The target is an S1 RNA-binding domain-containing protein from Coprobacillaceae, and the chain modeled here may be one domain of it. S1 domains are small β-barrel folds that commonly bind RNA. The binder is a nanobody. All structures and outcomes below are computed predictions; none comes from a binding assay.

Target sequence: MEHRVKVGDIIDVTITGIQPYGAFASLPDHSSGLIHISEISDKFVRSVESFVHVGESIRVKVIDIDEVTHQAKLSLKAMHSAKESTKRA

Starting nanobody sequence: QVQLVESGGGLVQPGGSLRLSCAASRSIFRYSIMGWYRQAPGKERESVASHLRDGDTWYADSVKGRFTISRDNAKNTVYLQMNSLKPEDTAVYYCTTVLPRTQEQSWGQGTQVTVSS

Folding the sequences together gives this model.
């Protein structure tokens, strides 16, 4: 069995789709996940496409895994702390 | 095979309310993000509200505070409660599903909402 992502993991994901409510992503274990728009930033996010683009690799935290669908709930904002922040851009 | 059955549309005066319903098959409802889009004549289809499996929701700015999306897992049904309706809300409203794994999207046939004095 390959290594499966779990809650708490910090991983790089590839954005595979954009919706008004969030961004779909492909995870390293070939599973899928979603970054909900509320998980992009602590500040107001007007639109998802202003922050991420299809094909982009971004670092995120796995904050939940759906027990029915096995899809990951991903957070970009959880990567923002005073001690771990890198230049966003 | 996704089968979406919408109901609840109609003619209503400004300030009125309607509740739209969308029933889906159990297998699709169980795995899907459910949502509502609308399309007014001569305009592009736009997303109105979405309800994710984990309970997270999203609303377009134009409907925030007036519209509420909810799920009834026992009935495999999603609802859109539309309050304080305005003429600008006049459109065909479509129930949609998205399977998160594949991003496959399915659509209902639509229900007309007309807000007119």
């Amino acid at each position: 069995m390959e290594h499966r992502v779990k809650v708490g993991d910090i991983i790089d994901v590839t954005i595979t789709g954009i919706q008004p409510y969030g961004a779909f992503a492909s995870l390293p274990d070939h599973s899928s996940g979603l970054i909900h728009i509320s998980e992009i930033s602590d500040k107001f996010v007007r639109s998802v496409e202003s922050f991420v683009h299809v094909g982009e690799s971004i670092r995120v935290k796995v904050i939940d895994i759906d027990e029915v669908t096995h899809q990951a709930k991903l957070s970009l904002k959880a990567m923002h702390s005073a001690k771990e922040s890198t230049k966003r851009a | 095979q996704v089968q979406l059955v919408e109901s609840g549309g109609g003619l209503v005066q400004p300030g009125g309310s309607l509740r739209l319903s969308c029933a889906a098959s159990r297998s699709i409802f169980r795995y899907s993000i459910m949502g509502w889009y609308r399309q007014a004549p001569g305009k592009e289809r736009e997303s109105v509200a979405s309800h994710l499996r984990d309970g997270d929701t999203w609303y377009a700015d134009s409907v925030k505070g007036r519209f509420t999306i909810s799920r009834d897992n026992a009935k495999n049904t999603v609802y859109l409660q539309m309050n304080s309706l305005k003429p600008e809300d006049t459109a065909v409203y479509y129930c949609t599903t998205v399977l998160p794994r594949t991003q496959e999207q399915s659509w209902g046939q639509g229900t007309q909402v007309t807000v007119s004095s």

The site lies mostly on the target's β-strands and the loops beside them. Target residues Pro20, Tyr21, Phe24, Leu34 and Ile37 offer nonpolar and aromatic surface, Thr16 and Gln71 offer polar groups, and Asp66 and Lys73 carry opposite charges. In the starting model, binder CDR1 residues Tyr31 and Ile33 lie against Val68/Thr69 and Tyr21/Phe24 respectively. In CDR2, Ser50 meets Tyr21, Arg53 forms a salt bridge with Asp66, Asp54 and Asp56 each pair with Lys73, and Trp58 covers Pro20, Tyr21 and Ile37 while hydrogen-bonding to the backbone of Pro20. In CDR3, Val98 rests on Phe24, Pro100 on Gln71, and Gln103 hydrogen-bonds to Thr16 and touches Phe24. This design is the first reference, and each trial is compared with the reference of the moment.

Trial 1 combines S50A (CDR2) and V98E (CDR3). The S50A/V98E variant is predicted to bind the target far worse, so the reference stands. In the reference, Ser50 touches Tyr21 and Val98 touches Phe24; the variant's model settles on no reliable placement for either new residue. One plausible reason is that Glu98 brings a negative charge to a spot facing an aromatic, nonpolar side chain.

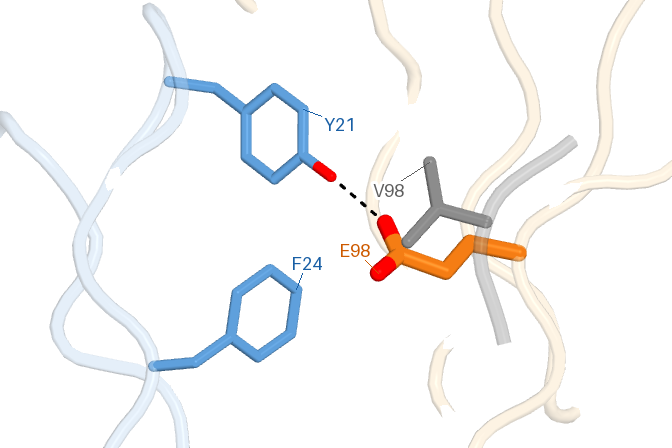
Close-up of V98E, with the old side chain gray, the new one orange and target residues Tyr21 and Phe24 blue. These views use one predicted model apiece and draw its polar contacts as dashes; the description keeps to bonds found in a majority of the models.

Trial 2 combines P100L and Q103G, both in CDR3. Binding-wise, the P100L/Q103G variant is predicted to be impaired, and the reference is kept. Leu100 still lies against Gln71, as Pro100 does. Gly103 only grazes Phe24 and loses the hydrogen bond to Thr16, probably because glycine has no side chain to offer. Elsewhere, Arg53 leaves Val68 and Thr69, and Asp56 loses its salt bridge with Lys73.

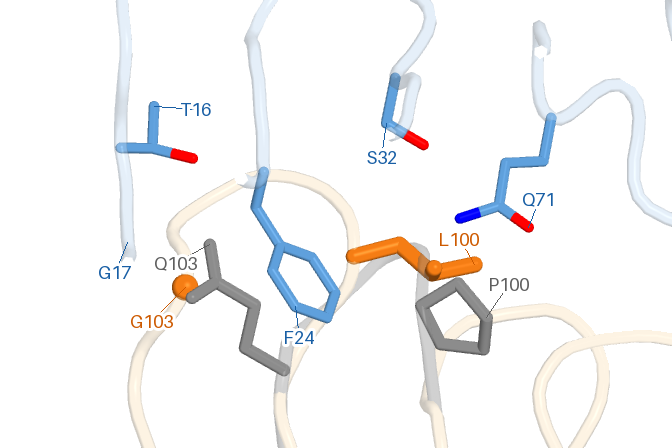
Close-up of P100L and Q103G, with target residues Thr16, Gly17, Phe24, Ser32 and Gln71.

Trial 3 combines R53F (CDR2) and Q103Y (CDR3). Shown here is the binder carrying R53F and Q103Y, which is predicted to underperform the reference by a wide margin; it is not carried forward. Arg53 pairs with Asp66 in the reference, and Gln103 hydrogen-bonds to Thr16. The new residues have no dependable modeled position, but uncharged Phe53 cannot form that salt bridge, which may contribute.

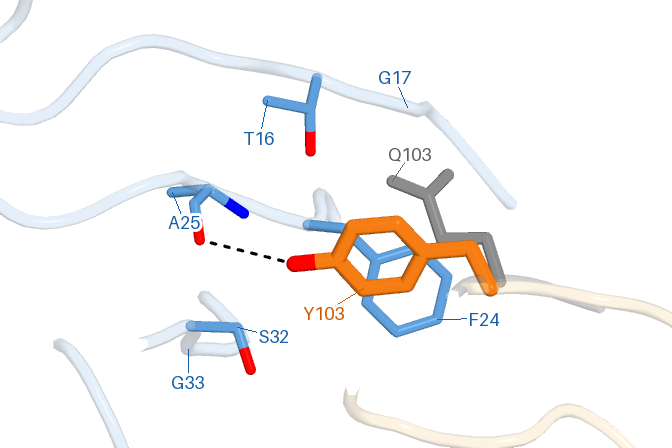
Close-up of Q103Y, with target residues Thr16, Gly17, Phe24, Ala25, Ser32 and Gly33.

Trial 4 combines I33E (CDR1) and D54N (CDR2). Computed for I33E/D54N: far weaker binding to the target, leaving the reference unchanged. Ile33 sits against Tyr21 and Phe24, and Asp54 pairs with Lys73; neither replacement can be placed with confidence. A likely factor is the charge that Glu33 introduces beside two aromatic residues.

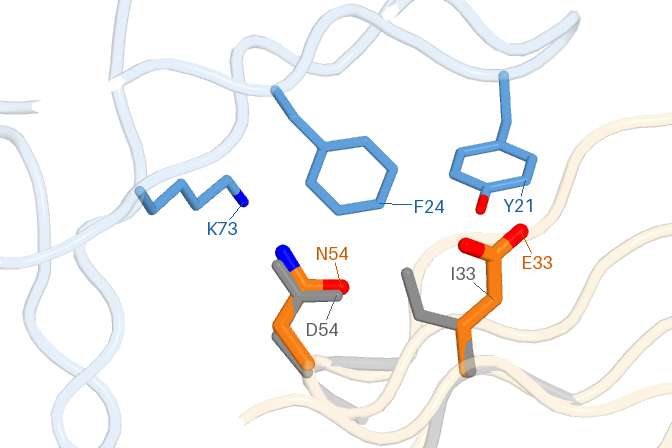
Close-up of I33E and D54N, laid onto the earlier design's pose, with target residues Tyr21, Phe24 and Lys73.

Trial 5 combines W58Y (CDR2) and Q103R (CDR3). Following W58Y and Q103R, the target is expected to be bound worse than by the reference, which remains in place. Tyr58 keeps Pro20 and Tyr21 but loses Ile37 and the hydrogen bond to the Pro20 backbone. Arg103 hydrogen-bonds to the backbone of Thr16 and gains contact with Thr16 and Gly17. Arg53 shifts from Val68 and Thr69 toward Asp66. Asp54 now lies near the target's Asp64, and this meeting of like charges may be part of the cost.

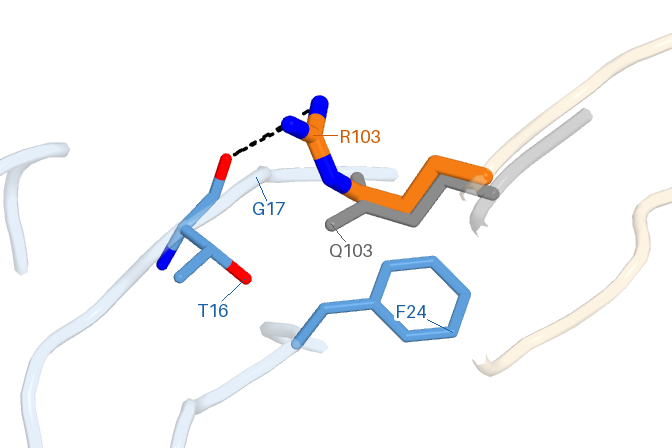
Close-up of Q103R, with target residues Thr16, Gly17 and Phe24.

Trial 6 combines Y31A (CDR1) and S50Y (CDR2). The Y31A/S50Y variant is predicted to bind the target better, and it becomes the reference. Ala31 gives up the contact with Val68 and only brushes Thr69, while Ser47 loses Pro20. Tyr50 still meets Tyr21, now with a larger aromatic side chain, which may more than repay those losses.

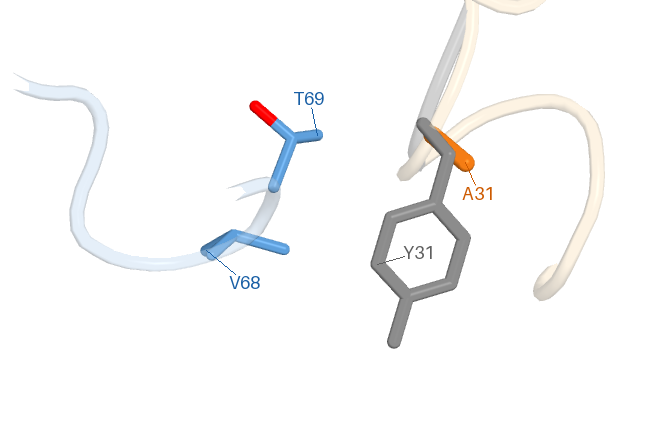
Close-up of Y31A, with target residues Val68 and Thr69.

Trial 7 combines V98T and P100V, both in CDR3. Binding-wise, the V98T/P100V variant is predicted to be improved, and both substitutions join the reference. Thr98 keeps the contact with Phe24. Val100 touches Phe24 as well as Gln71, though the backbone hydrogen bond to Gln71 is absent. Arg30 gains a salt bridge with Asp66 and contact with Val68, while Arg53 leaves Val68 and Thr69 and Leu52 leaves Leu34. These mixed changes do not clearly explain the gain.

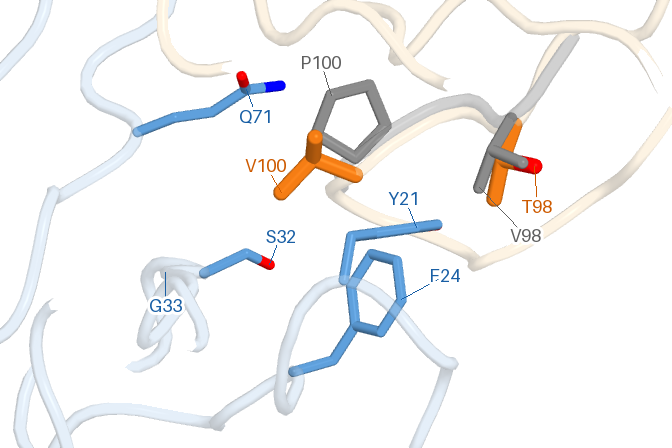
Close-up of P100V and V98T, with target residues Tyr21, Phe24, Ser32, Gly33 and Gln71.

Trial 8 combines I33V (CDR1) and Q103E (CDR3). Shown here is the binder carrying I33V and Q103E, which is predicted to outperform the reference and so replaces it. Val33, smaller than Ile33, keeps Tyr21 but leaves Phe24. Glu103 retains a hydrogen bond to Thr16 and the contact with Phe24, and also rests on Thr16. Tyr50 gains Pro20, Leu52 regains Leu34 and Arg53 regains Val68, whereas Arg30 loses Asp66 and Ala31 loses a backbone hydrogen bond to Gln71. The added contacts around Pro20 and Thr16 may outweigh the losses.

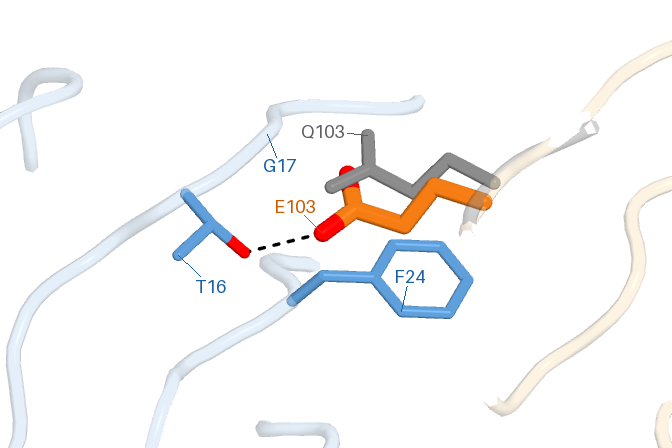
Close-up of Q103E, with target residues Thr16, Gly17 and Phe24.

Trial 9 combines W58I (CDR2) and V100L (CDR3). Computed for W58I/V100L: far weaker binding to the target, so the reference is retained. Ile58 touches Tyr21 and His36 but loses Pro20 entirely, including the hydrogen bond to its backbone. Leu100 meets Phe24 and Gln71 but loses Thr69 and the backbone hydrogen bonds to Ser32 and Gln71. New salt bridges from Arg30 to Asp66 and from Arg53 to Asp64 do not rescue the prediction. The loss of an aromatic ring at position 58 is a plausible contributor.

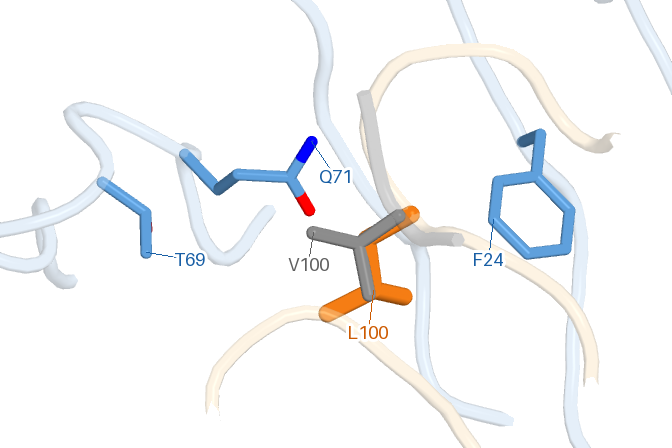
Close-up of V100L, with target residues Phe24, Thr69 and Gln71.

Trial 10 combines V33I (CDR1) and W58Y (CDR2). Following V33I and W58Y, the target is expected to be bound far worse than by the reference, which does not change. Ile33 recovers Phe24, and Tyr58 stays on Pro20 and Tyr21 without the hydrogen bond to the Pro20 backbone. Tyr50 loses Pro20, Arg53 loses Val68, and Val100 loses its backbone hydrogen bond to Ser32. Since Arg30 also gains a salt bridge with Asp66, the contacts do not fully account for so large a drop.

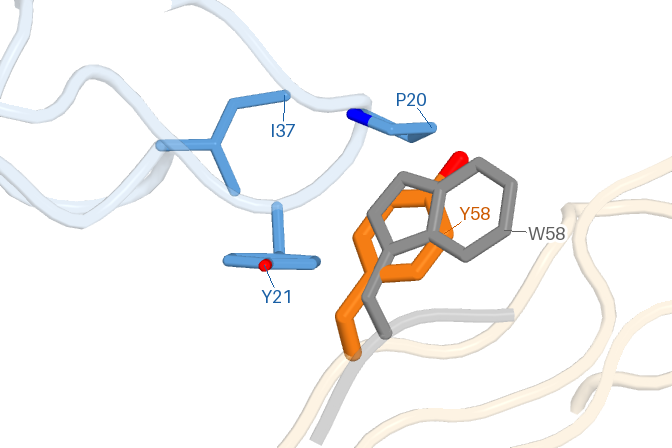
Close-up of W58Y, with target residues Pro20, Tyr21 and Ile37.

Trial 11 combines V100S and E103T, both in CDR3. The V100S/E103T variant is predicted to bind the target far worse and is set aside. Ser100 keeps the backbone hydrogen bonds to Ser32 and Gln71 but loses side-chain contact with Thr69 and Gln71. Thr103 makes no lasting contact, where Glu103 reaches Thr16 and Phe24; its shorter side chain is a likely reason.

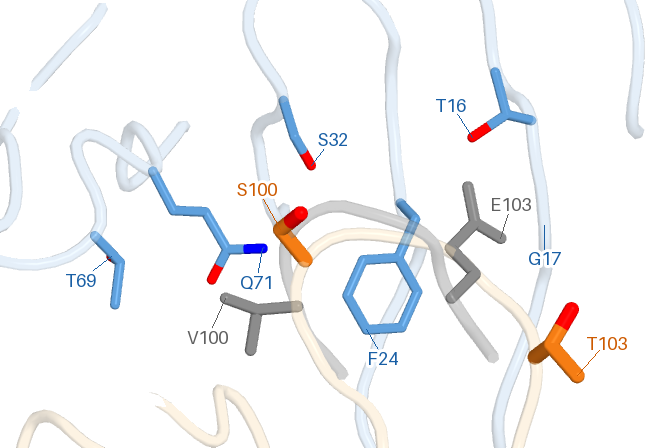
Close-up of V100S and E103T, with target residues Thr16, Gly17, Phe24, Ser32, Thr69 and Gln71.

Trial 12 combines A31F and V33L, both in CDR1. Binding-wise, the A31F/V33L variant is predicted to be severely impaired, and the reference holds. Phe31 makes fuller contact with Thr69 than Ala31 does, and Leu33 still meets Tyr21. Yet Tyr50 loses Pro20, Asp56 loses His36, and Val100 loses its backbone hydrogen bond to Ser32. The added bulk in CDR1 may disturb these neighbors.

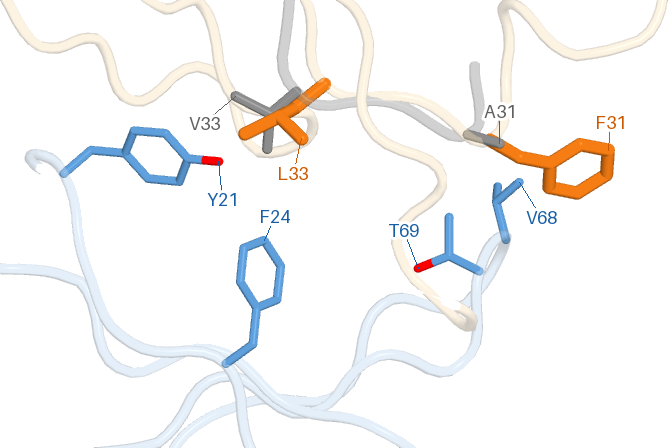
Close-up of V33L and A31F, with target residues Tyr21, Phe24, Val68 and Thr69.

Trial 13 combines R30T (CDR1) and T98A (CDR3). Shown here is the binder carrying R30T and T98A, which is predicted to underperform the reference by a wide margin and is dropped. Thr30, like Arg30, merely skims Val68 and Thr69. Ala98 loses Phe24, plausibly because it is smaller than Thr98. Tyr50 also loses Pro20 and Glu103 loses its packing against Thr16, while Phe29 gains Val68.

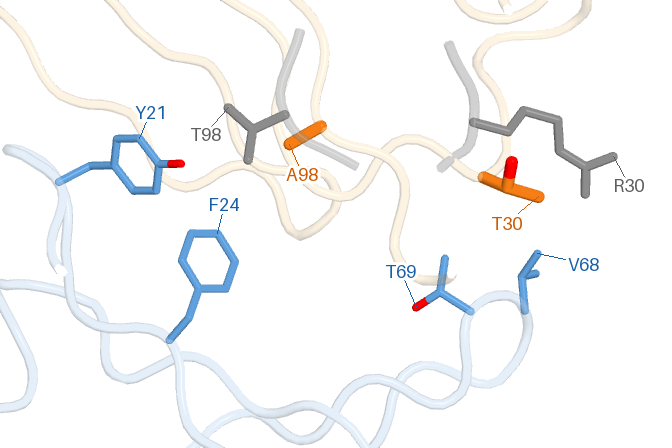
Close-up of R30T and T98A, with target residues Tyr21, Phe24, Val68 and Thr69.

Trial 14 combines R53F (CDR2) and R101F (CDR3). Computed for R53F/R101F: far weaker binding to the target, and the reference persists. Phe53 moves onto Leu34, Gln71 and Ala72, giving up Val68, Thr69 and the salt bridge with Asp66. Position 101 has only marginal contact with Ser32 before and after. Loss of the positive charge at position 53 probably matters, even though Arg30 now pairs with Asp66.

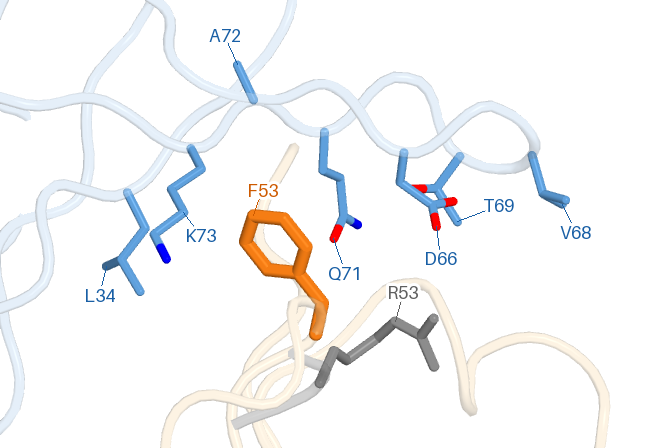
Close-up of R53F, with target residues Leu34, Asp66, Val68, Thr69, Gln71, Ala72 and Lys73.

Trial 15 combines Y50L and D54N, both in CDR2. Following Y50L and D54N, the target is expected to be bound far worse than by the reference, which is left as it is. Leu50 keeps Tyr21 but loses Pro20, and Asn54 only skirts Asp64 and Lys73 in place of the salt bridge with Lys73. Leu52 also leaves Tyr21. The missing aromatic ring at position 50 may contribute.

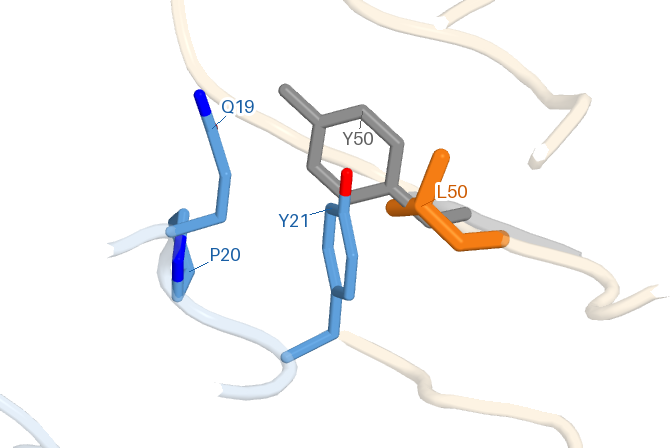
Close-up of Y50L, with target residues Gln19, Pro20 and Tyr21.

Trial 16 combines D54L and W58F, both in CDR2. The D54L/W58F variant is predicted to bind the target about as well, and the reference is not replaced. Leu54 loses the salt bridge with Lys73 but lies against Asp64, Asp66 and Lys73. Phe58 loses the hydrogen bond to the Pro20 backbone, yet keeps Pro20 and Tyr21 and adds Ile37. The new packing may offset the lost polar interactions.

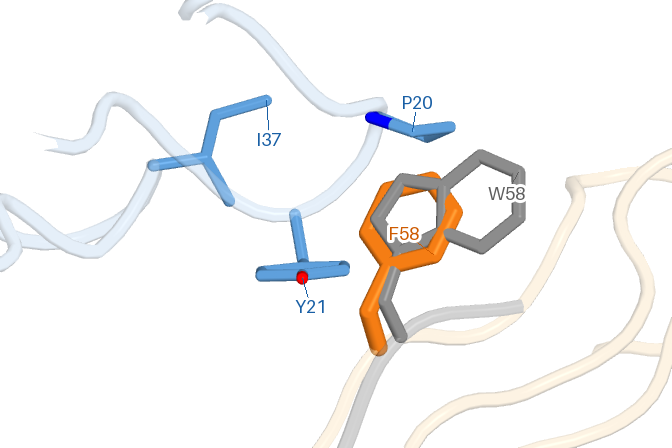
Close-up of W58F, with target residues Pro20, Tyr21 and Ile37.

Trial 17 combines Y50E and D54K, both in CDR2. Binding-wise, the Y50E/D54K variant is predicted to be severely impaired, and the reference is unaltered. Glu50 keeps Tyr21 but loses Pro20. Lys54 exchanges the salt bridge with Lys73 for one with Asp64, and Tyr37 gains a hydrogen bond to Gln19. A charged side chain in place of aromatic Tyr50 may suit the Pro20/Tyr21 surface poorly.

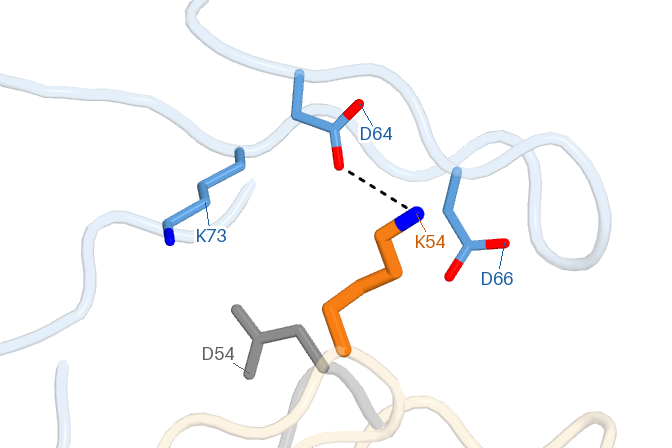
Close-up of D54K, with target residues Asp64, Asp66 and Lys73.

Trial 18 combines A31H (CDR1) and D56Y (CDR2). Shown here is the binder carrying A31H and D56Y, which is predicted to underperform the reference and is not adopted. His31 makes fuller contact with Thr69 than Ala31 does. Tyr56 stays against His36 but loses the salt bridge with Lys73, as expected of an uncharged residue, and this may weaken the interface.

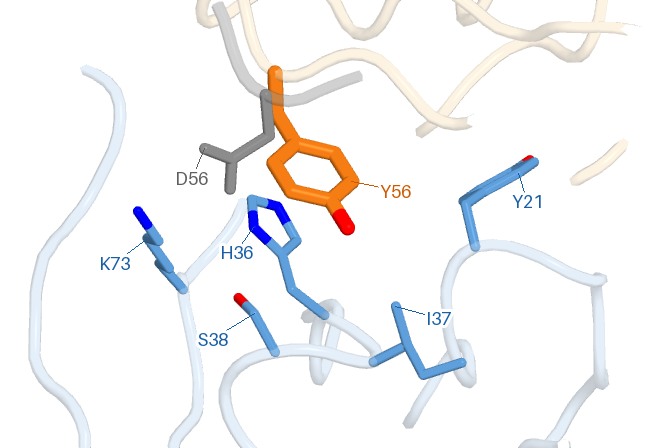
Close-up of D56Y, with target residues Tyr21, His36, Ile37, Ser38 and Lys73.

The overall best is therefore the trial 8 design, which carries Y31A, I33V, S50Y, V98T, P100V and Q103E and is predicted to bind far better than the starting nanobody.

Final nanobody sequence: QVQLVESGGGLVQPGGSLRLSCAASRSIFRASVMGWYRQAPGKERESVAYHLRDGDTWYADSVKGRFTISRDNAKNTVYLQMNSLKPEDTAVYYCTTTLVRTEEQSWGQGTQVTVSS

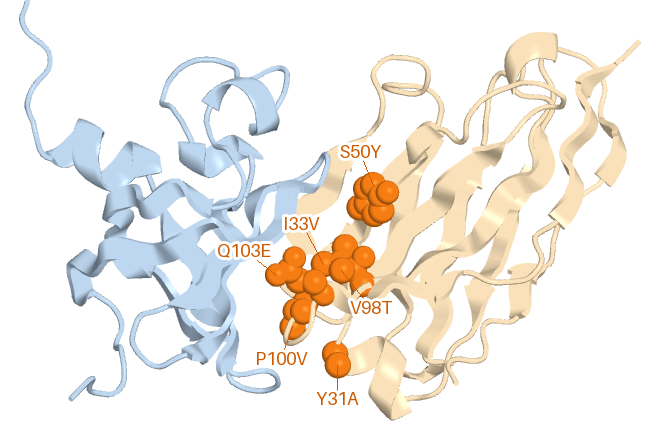
The whole final complex, with the target pale blue, the binder pale orange and the side chains that differ from the start shown as orange spheres.

Every trial pairs two substitutions, so the lessons for single positions remain tentative. Around Pro20 and Tyr21, the predictions favor aromatic side chains at binder positions 50 and 58. Tyr50 is preferred to the Ala, Leu and Glu variants tried. Trp58 serves well and Phe58 appears tolerable, whereas the variants with Tyr58 or Ile58 fare worse. At position 33, Val is favored over larger Ile and Leu and over charged Glu; at position 31, small Ala is favored over Tyr, Phe and His.

For the charged part of the site, the predictions favor Arg53 facing Asp66 and Asp56 facing Lys73. Asp54 also pairs with Lys73, but the Leu54 result suggests that nonpolar packing can sometimes stand in for it; Asn54 and Lys54 appear only in much weaker variants.

In CDR3, the predictions favor Thr98 against Phe24, Val100 near Thr69 and Gln71, and Glu103 reaching Thr16. Variants with Glu or Ala at position 98, Leu or Ser at position 100, or Gly, Tyr, Arg or Thr at position 103 all fare worse. Overall, the predictions advise against placing charge on the aromatic patch, adding bulk in CDR1, and shortening the side chain that reaches Thr16.